A helical minibinder against a Bacteroidota MmcQ/YjbR family DNA-binding protein

Target sequence: MDIQQIIDFCDSLPETEQSFPFDEQSLVIKVNHKIFAILSLNSEQPSINLKCNSEIIDELRAVYPSILPGYHMNKKHWNTVMLDGTIQADYILILICHSYLMVIEKMTVKDKTRIKKALNEVNQFRADIKVLLK

Starting binder, 87 residues: PSAEDREIVKEMIDVIALVMRHPGNEYAVHILQISQEDIDELDVSEEKKKEGKELMDRIEELAKSPDPSLNKEIEELGKRLKEVLLS

Here is the predicted structure of the unmutated complex.
């Protein structure tokens, strides 16, 4: 999986912004001022922290050794996904879309409605995480 | 307290340390806000959850300041948080 492809994909989603707030190795990605992804570039093993539905997070971690409890995020709702090549690129994008959706679901009705309307224009938005469990 | 609850509280303390390393950093504050959502997952009394949230609110308020001298108070609040949630 090309790291630049991940960065470009996240940037393509509505109302996103990216920055390096701590150092050059942690790229923090927000939707409407709320973090939905943290991309770690500071190791030989790059990773991405992503929010996940708590009802399936344990099963997902059991199926994929590269999906670990979230580093510096709560373990019930966030994963650290190792970008080590063992998870298909398309699946990584699905996990990103799922995280984005999980974060906007916690927003006000006004913000959620606005963002979901903008998402209708995004052809590549696929958030059905259960396809990873087949 | 369960092993799972101990781990949740440990992660919250780690995020408090992140805030102390980056005084006034809005991203560190936001990670702290995410971390405190775990209080609702703990198997403790509603009184302890309320006190924990109040402690985290105080830490968040202090963390918004770029003044590193506030880290002593943040650290004390973090120790109190651990006592409250793991007692």

The site on the target combined strand residues, including Val28, Lys30, Ile35, Ile38 and Trp78, with two loops, one bearing Pro21 and Phe22 and the other running from Gly70 to His77. The binder met it with its first two helices and their connecting loop. Every structure and outcome described here was computed, and none was measured. Each mutant was made from the running best, initially the starting binder, and compared with it.

L18R against the running best gave a predicted binding advantage to the running best. The binder's Leu18, in the first helix, had only grazed the target's Phe22. The mutant had no reliable pose, so its contacts were unknown, but a long, positive side chain may have been unwelcome at a site rich in lysines.

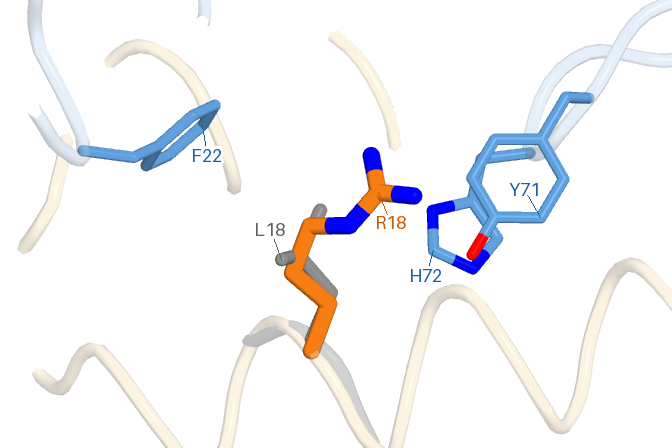
L18R, laid onto the earlier pose near the target's Phe22, Tyr71 and His72, with the old side chain gray, the new one orange and target residues blue. Only one of the repeated predictions is pictured each time, with dashes for its possible hydrogen bonds; the discussion ignores those that don't recur across predictions.

Given I34T, the binder was expected to bind the target worse. Its Ile34, in the second helix, had packed against the target's Met73 and Trp78. The mutant could not be placed with confidence. Threonine keeps the branching of isoleucine but is smaller and more polar, and probably covered this nonpolar patch less well.

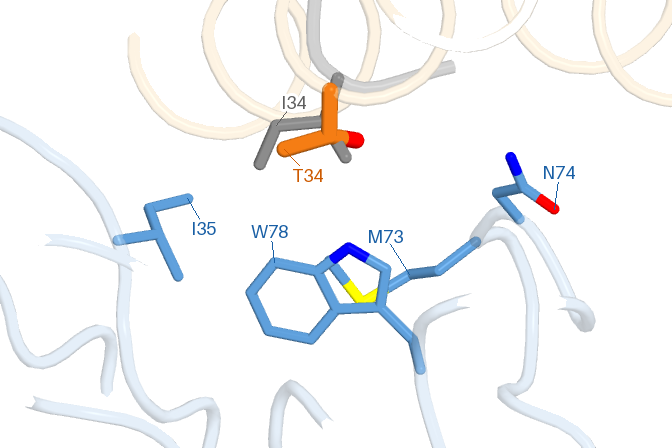
I34T with the target's Ile35, Met73, Asn74 and Trp78.

Y27L was predicted to be strongly detrimental to binding. The binder's Tyr27, early in the second helix, had hydrogen-bonded to the target's Ser19 and lain against Pro21, Phe22, Val28 and Lys30. No dependable pose emerged with leucine, which offers no polar group to either the serine or the lysine, a possible reason for the loss.

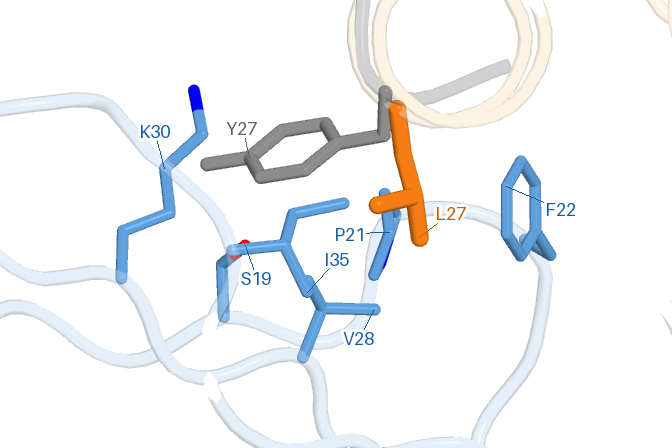
L27 in the Y27L mutant, laid onto the earlier pose beside the target's Ser19, Pro21, Phe22, Val28 and Lys30.

H30K appeared detrimental to binding in the predictions. The binder's His30, in the second helix, had rested on the target's Ile35, and the mutant's pose was uncertain. A flexible lysine may have been a poor substitute for the compact ring, especially near the target's own Lys30 and Lys34.

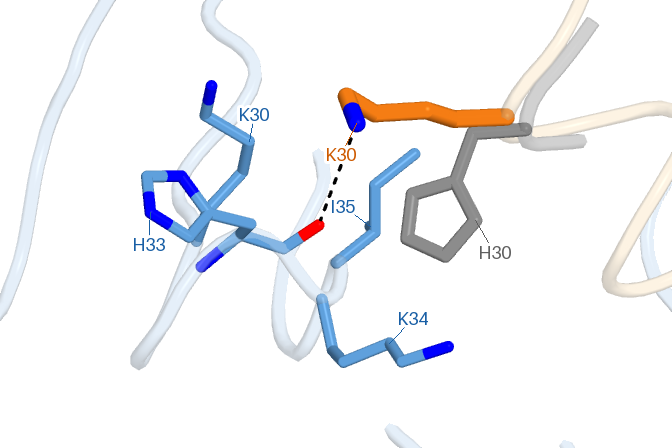
H30K with the target's Lys30, His33, Lys34 and Ile35.

N25Y and the running best tied in predicted binding. The binder's Asn25, in the connecting loop, had hydrogen-bonded to the backbone of the target's Pro21 and touched Phe22. Tyrosine lay against the target's Asp23 instead, and the pose shifted. The binder's Tyr27 left Pro21 and Val28, while its Glu26 reached Pro21 and the Phe22 backbone and its Leu18 met His72. These changes apparently balanced, and the edit was not kept.

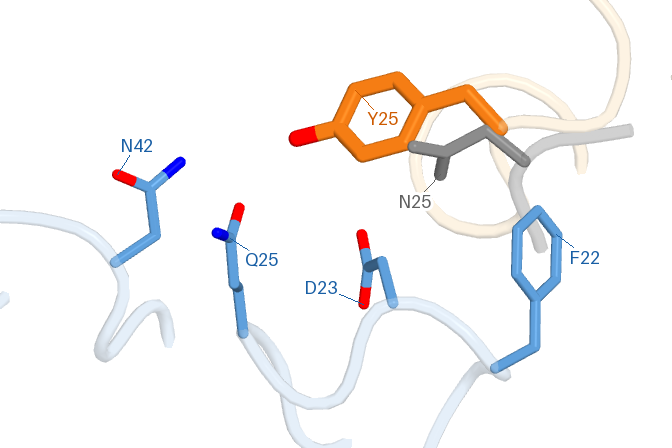
N25Y, with the old binder laid onto the new pose, near the target's Phe22, Asp23, Gln25 and Asn42.

With V15S, the binder was expected to hold the target less well. Its Val15, in the first helix, had packed against the target's His72. The serine mutant yielded no trustworthy pose, but the result suggested that the histidine ring was better served by a nonpolar neighbor.

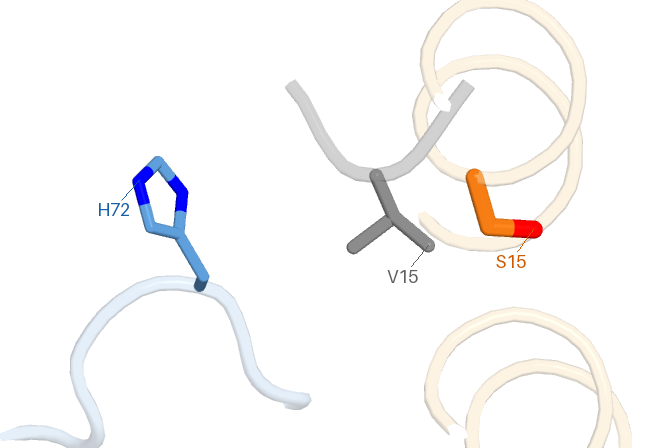
V15S with the target's His72.

H22N was predicted to be neutral for binding and was not carried forward. The binder's His22, in the loop, had leaned on the target's Phe22, whereas asparagine found no lasting partner. In a shifted pose, the binder's His30 replaced its Tyr27 against the target's Val28, and its Ile31 reached His72. The original loop contact seemed replaceable.

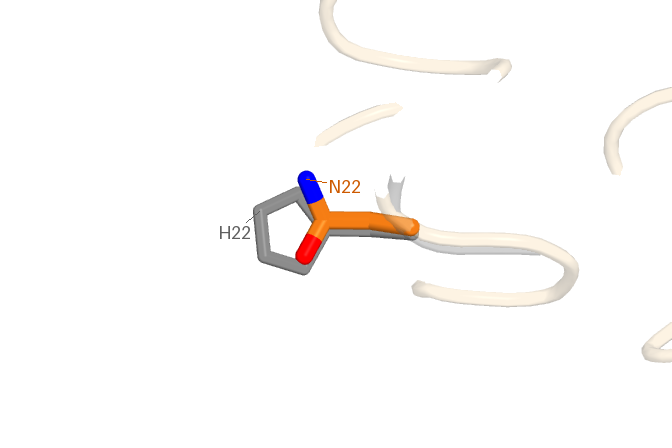
H22N, with the old binder laid onto the new pose and no target residue near enough to be drawn.

L18E appeared inconsequential for computed binding and was also left behind. Leucine's faint contact with the target's Phe22 became an equally faint one between glutamate and His72. As the pose moved, the binder's Glu26 met Pro21, its Tyr27 exchanged Val28 for the target's Ser26, and its His30 took up Val28. Since glutamate was tolerated and arginine was not, the sign of the charge may have mattered more here than hydrophobicity.

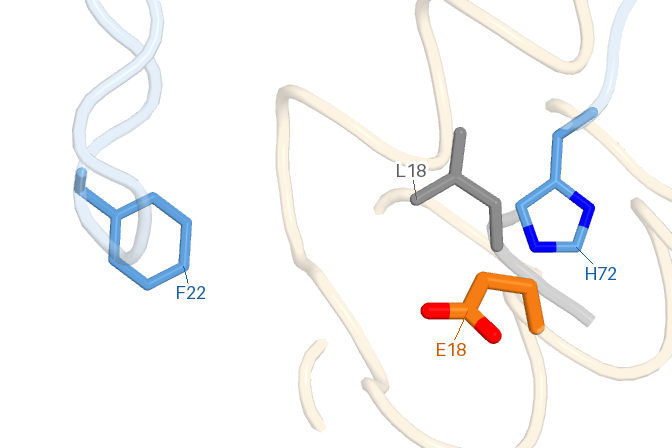
L18E with the target's Phe22 and His72.

D14L against the running best left the predicted advantage with the running best. The binder's Asp14, in the first helix, had only brushed the target's His72, and the mutant gave no convincing pose. So slight a contact did not explain the loss, although leucine did remove a potential hydrogen-bonding partner for the histidine.

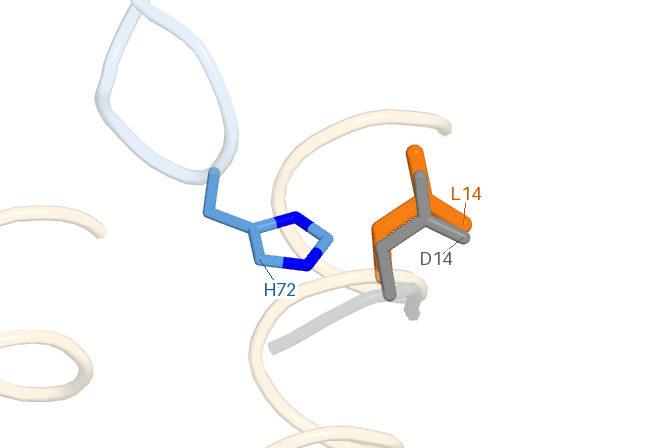
D14L with the target's His72.

Given E37Q, the binder was expected to bind the target far better, and this mutant became the running best. Its Glu37, in the second helix, had scarcely reached the target's Lys51 and Asn74. Glutamine settled against Asn74, and the binder's Glu41 gained a salt bridge to the target's Lys76. A neutral amide may have fitted beside the asparagine more easily than a carboxylate, which is costly to strip of water without a close positive partner.

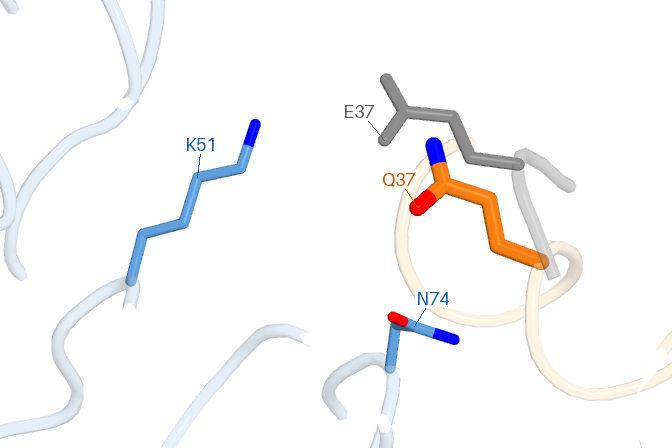
E37Q with the target's Lys51 and Asn74.

E11G was predicted to be highly detrimental to binding. In the new running best, Glu11 of the binder's first helix packed against the target's Tyr71 and His72, hydrogen-bonded to the His72 backbone and formed a salt bridge with Lys75. Glycine kept only a trace of contact with His72. The binder's Asp14 also lost a hydrogen bond to His72, and its Asp38 came away from Lys75. The glutamate thus seemed to support a wider network, though glycine may also have loosened the helix.

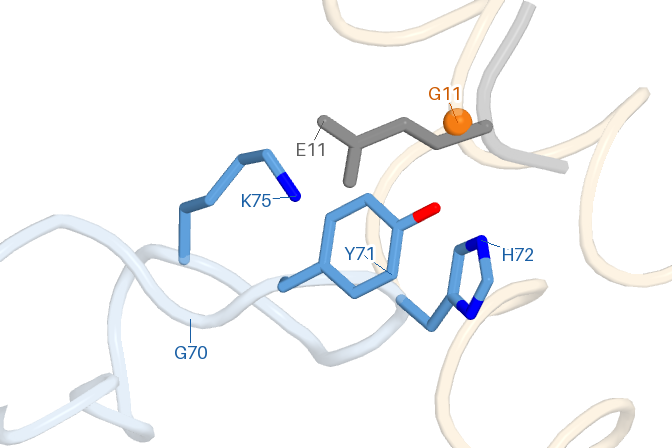
E11G with the target's Gly70, Tyr71, His72 and Lys75.

Y27L, now made alongside the binder's Gln37, appeared severely detrimental in the predictions. Tyrosine had still bonded to the target's Ser19 and packed against Pro21, Phe22, Val28 and Lys30, and leucine again left the pose unresolved. The gain farther along the helix evidently could not offset this substitution.

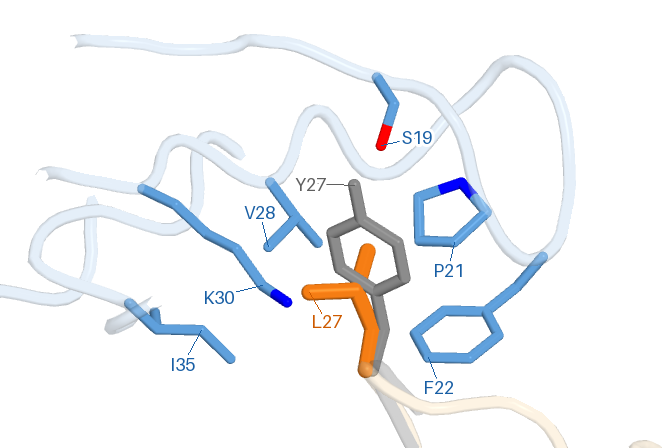
Y27L, laid onto the earlier pose, with the target's Ser19, Pro21, Phe22, Val28 and Lys30.

D38Q against the running best gave a large predicted advantage to the running best. The binder's Asp38, in the second helix, had nestled against the target's Asn74 and Lys75, hydrogen-bonding to the former and to the backbone of the latter. Glutamine touched Met73 and bonded to Lys75. The binder's Gln37 and Glu41 took over bonds to Asn74 and the Lys75 backbone, but its Glu41 lost the salt bridge to Lys76 and its Asp14 the bond to His72. A short, charged side chain apparently fitted this loop much better than a longer, neutral one.

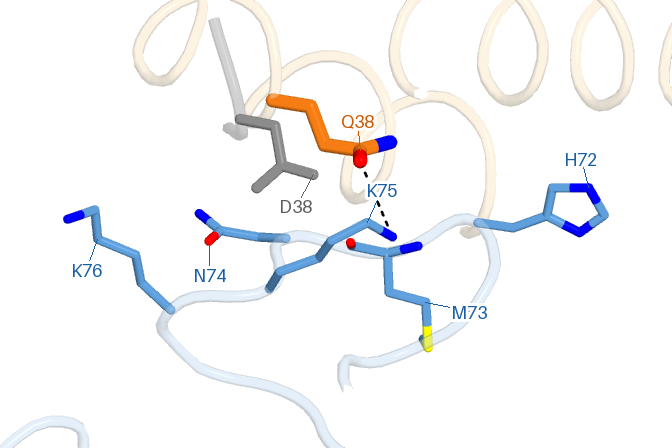
D38Q with the target's His72, Met73, Asn74, Lys75 and Lys76.

With V15E, the binder was expected to bind far worse. Valine had packed against the target's His72, which glutamate hardly reached. The pose shifted, separating the binder's Asp14 from His72 and its Glu11 from Tyr71. Together with V15S, this suggested that a small nonpolar side chain here helped seat the first helix.

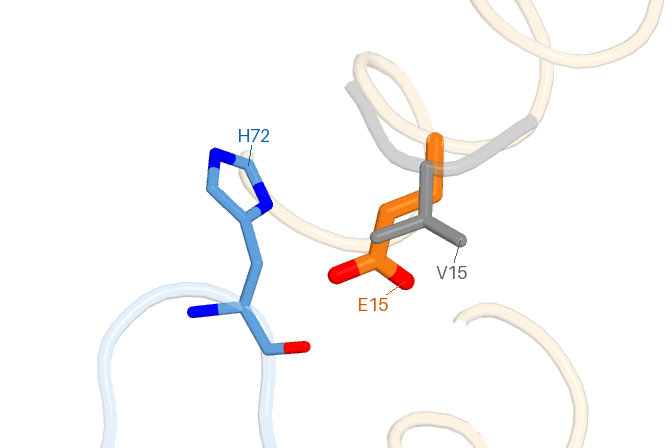
V15E with the target's His72.

H30L was predicted to be detrimental to binding. The binder's His30 had packed against the target's Lys34 and Ile35 and hydrogen-bonded to the Ile35 backbone. Leucine lay on the target's Val28 and Ile38 in a different pose. Since lysine had also fared worse, histidine's combination of a flat ring and a well-placed hydrogen bond was probably what suited this strand.

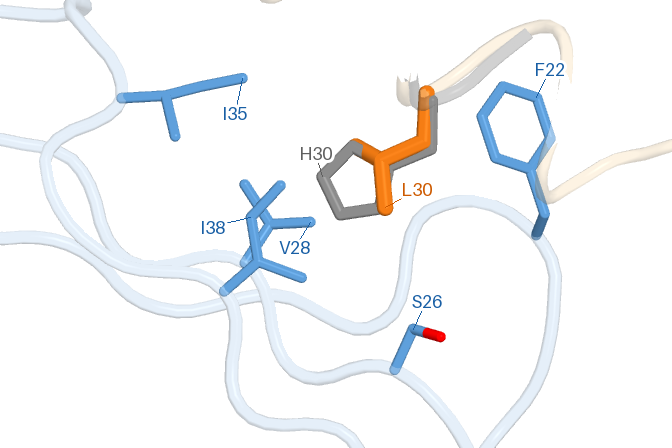
H30L, with the old binder laid onto the new pose, near the target's Phe22, Ser26, Val28, Ile35 and Ile38.

S35K appeared beneficial to computed binding and joined E37Q in the running best. The binder's Ser35, in the second helix, had made only glancing contact with the target's His72 and Asn74. Lysine stretched along His72 and Met73 and hydrogen-bonded to the Met73 backbone. Its reach presumably outweighed the cost of bringing a positive charge close to the target's Lys75.

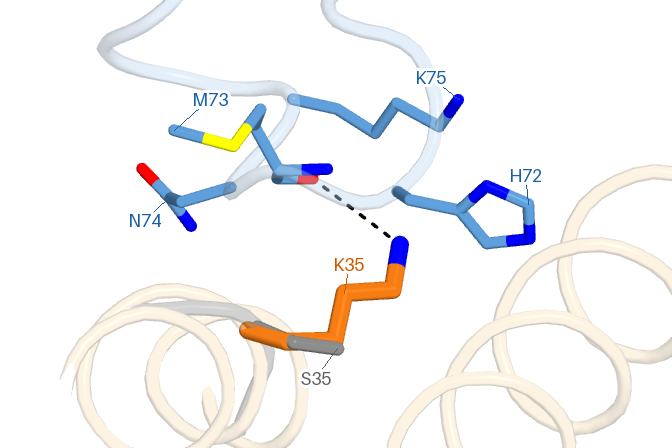
S35K with the target's His72, Met73, Asn74 and Lys75.

Y27D against the running best gave the predicted advantage to the mutant, which became the new running best. Aspartate gave up tyrosine's contacts with the target's Ser19 and Val28, and the binder's Asn25 lost its bond to the Pro21 backbone. However, aspartate still packed against Pro21, Phe22 and Lys30, and it formed a salt bridge with that lysine. An aromatic ring was therefore dispensable. What tyrosine and aspartate shared, and leucine lacked, was a polar group able to engage the target.

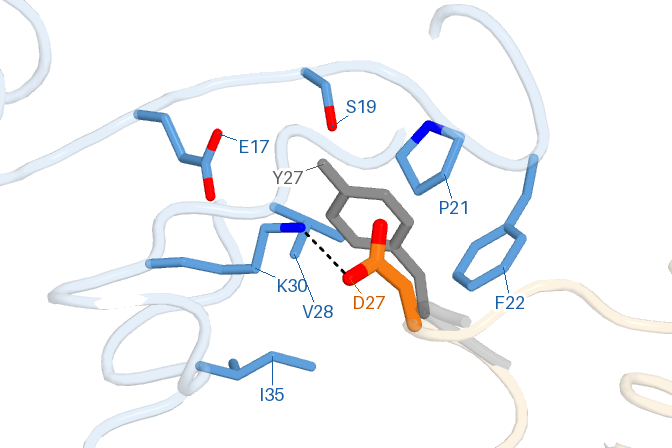
Y27D with the target's Ser19, Pro21, Phe22, Val28 and Lys30.

Given P1M, the binder was expected to bind no differently, and the edit was not kept. Neither proline nor methionine at the binder's amino terminus made a persistent contact with the target, consistent with the tie.

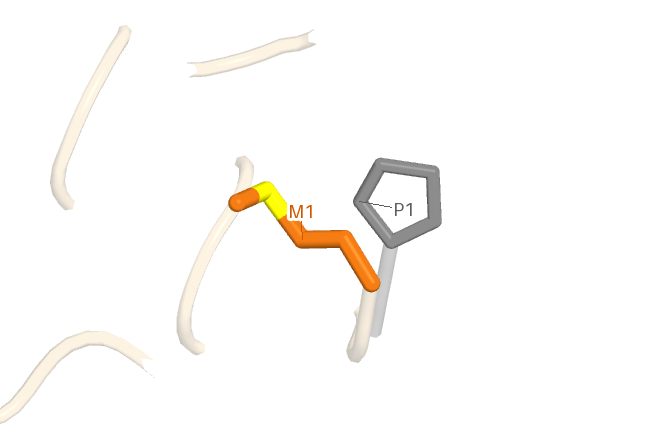
P1M, with no target residue close enough to be drawn.

The best design overall carried Y27D, S35K and E37Q. It had a confidently modelled interface and was predicted to bind far better than the starting binder.

Final sequence: PSAEDREIVKEMIDVIALVMRHPGNEDAVHILQIKQQDIDELDVSEEKKKEGKELMDRIEELAKSPDPSLNKEIEELGKRLKEVLLS

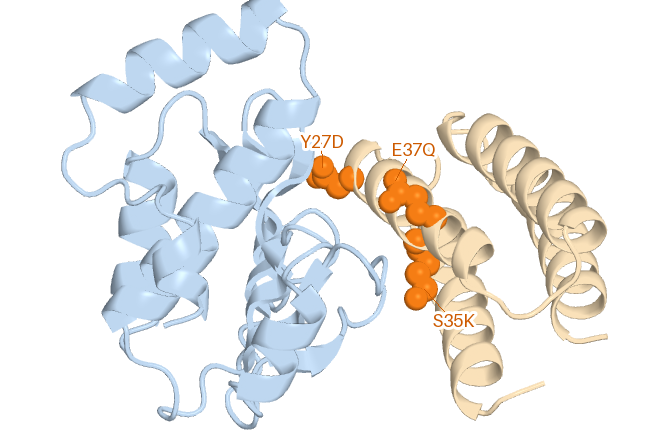
The whole final complex, with the target pale blue, the binder pale orange and side chains that differ from the start as orange spheres.

The predictions favored a binder that combined nonpolar packing with closely fitted polar groups. Along the target's Gly70 to His77 loop, they favored the binder's Glu11 against His72 and Lys75, Asp14 and a small nonpolar Val15 against His72, a long Lys35 reaching the Met73 backbone, a neutral Gln37 beside Asn74, and a short, acidic Asp38 against Asn74 and Lys75. The binder's hydrophobic Ile34 covered Met73 and Trp78. Across the rest of the site, they favored the binder's His30 on the target's Ile35 and a polar residue at binder position 27, best of those tried an aspartate paired with the target's Lys30. The binder's Ile31 against the target's Phe22, Ile35 and Ile38, and its Glu41 opposite Lys76, also contributed contacts but were never varied.

Binder positions 1, 22 and 25 tolerated the substitutions tried, as position 18 did glutamate. The predictions argued against glycine at binder position 11, leucine at 14, 27 or 30, polar replacements at 15 or 34, positive charge at 18 or 30, and glutamine at 38. Although the site was rich in lysines, charge alone was a poor guide: removing an acid and adding a lysine were each favored where the new side chain fitted the target more closely.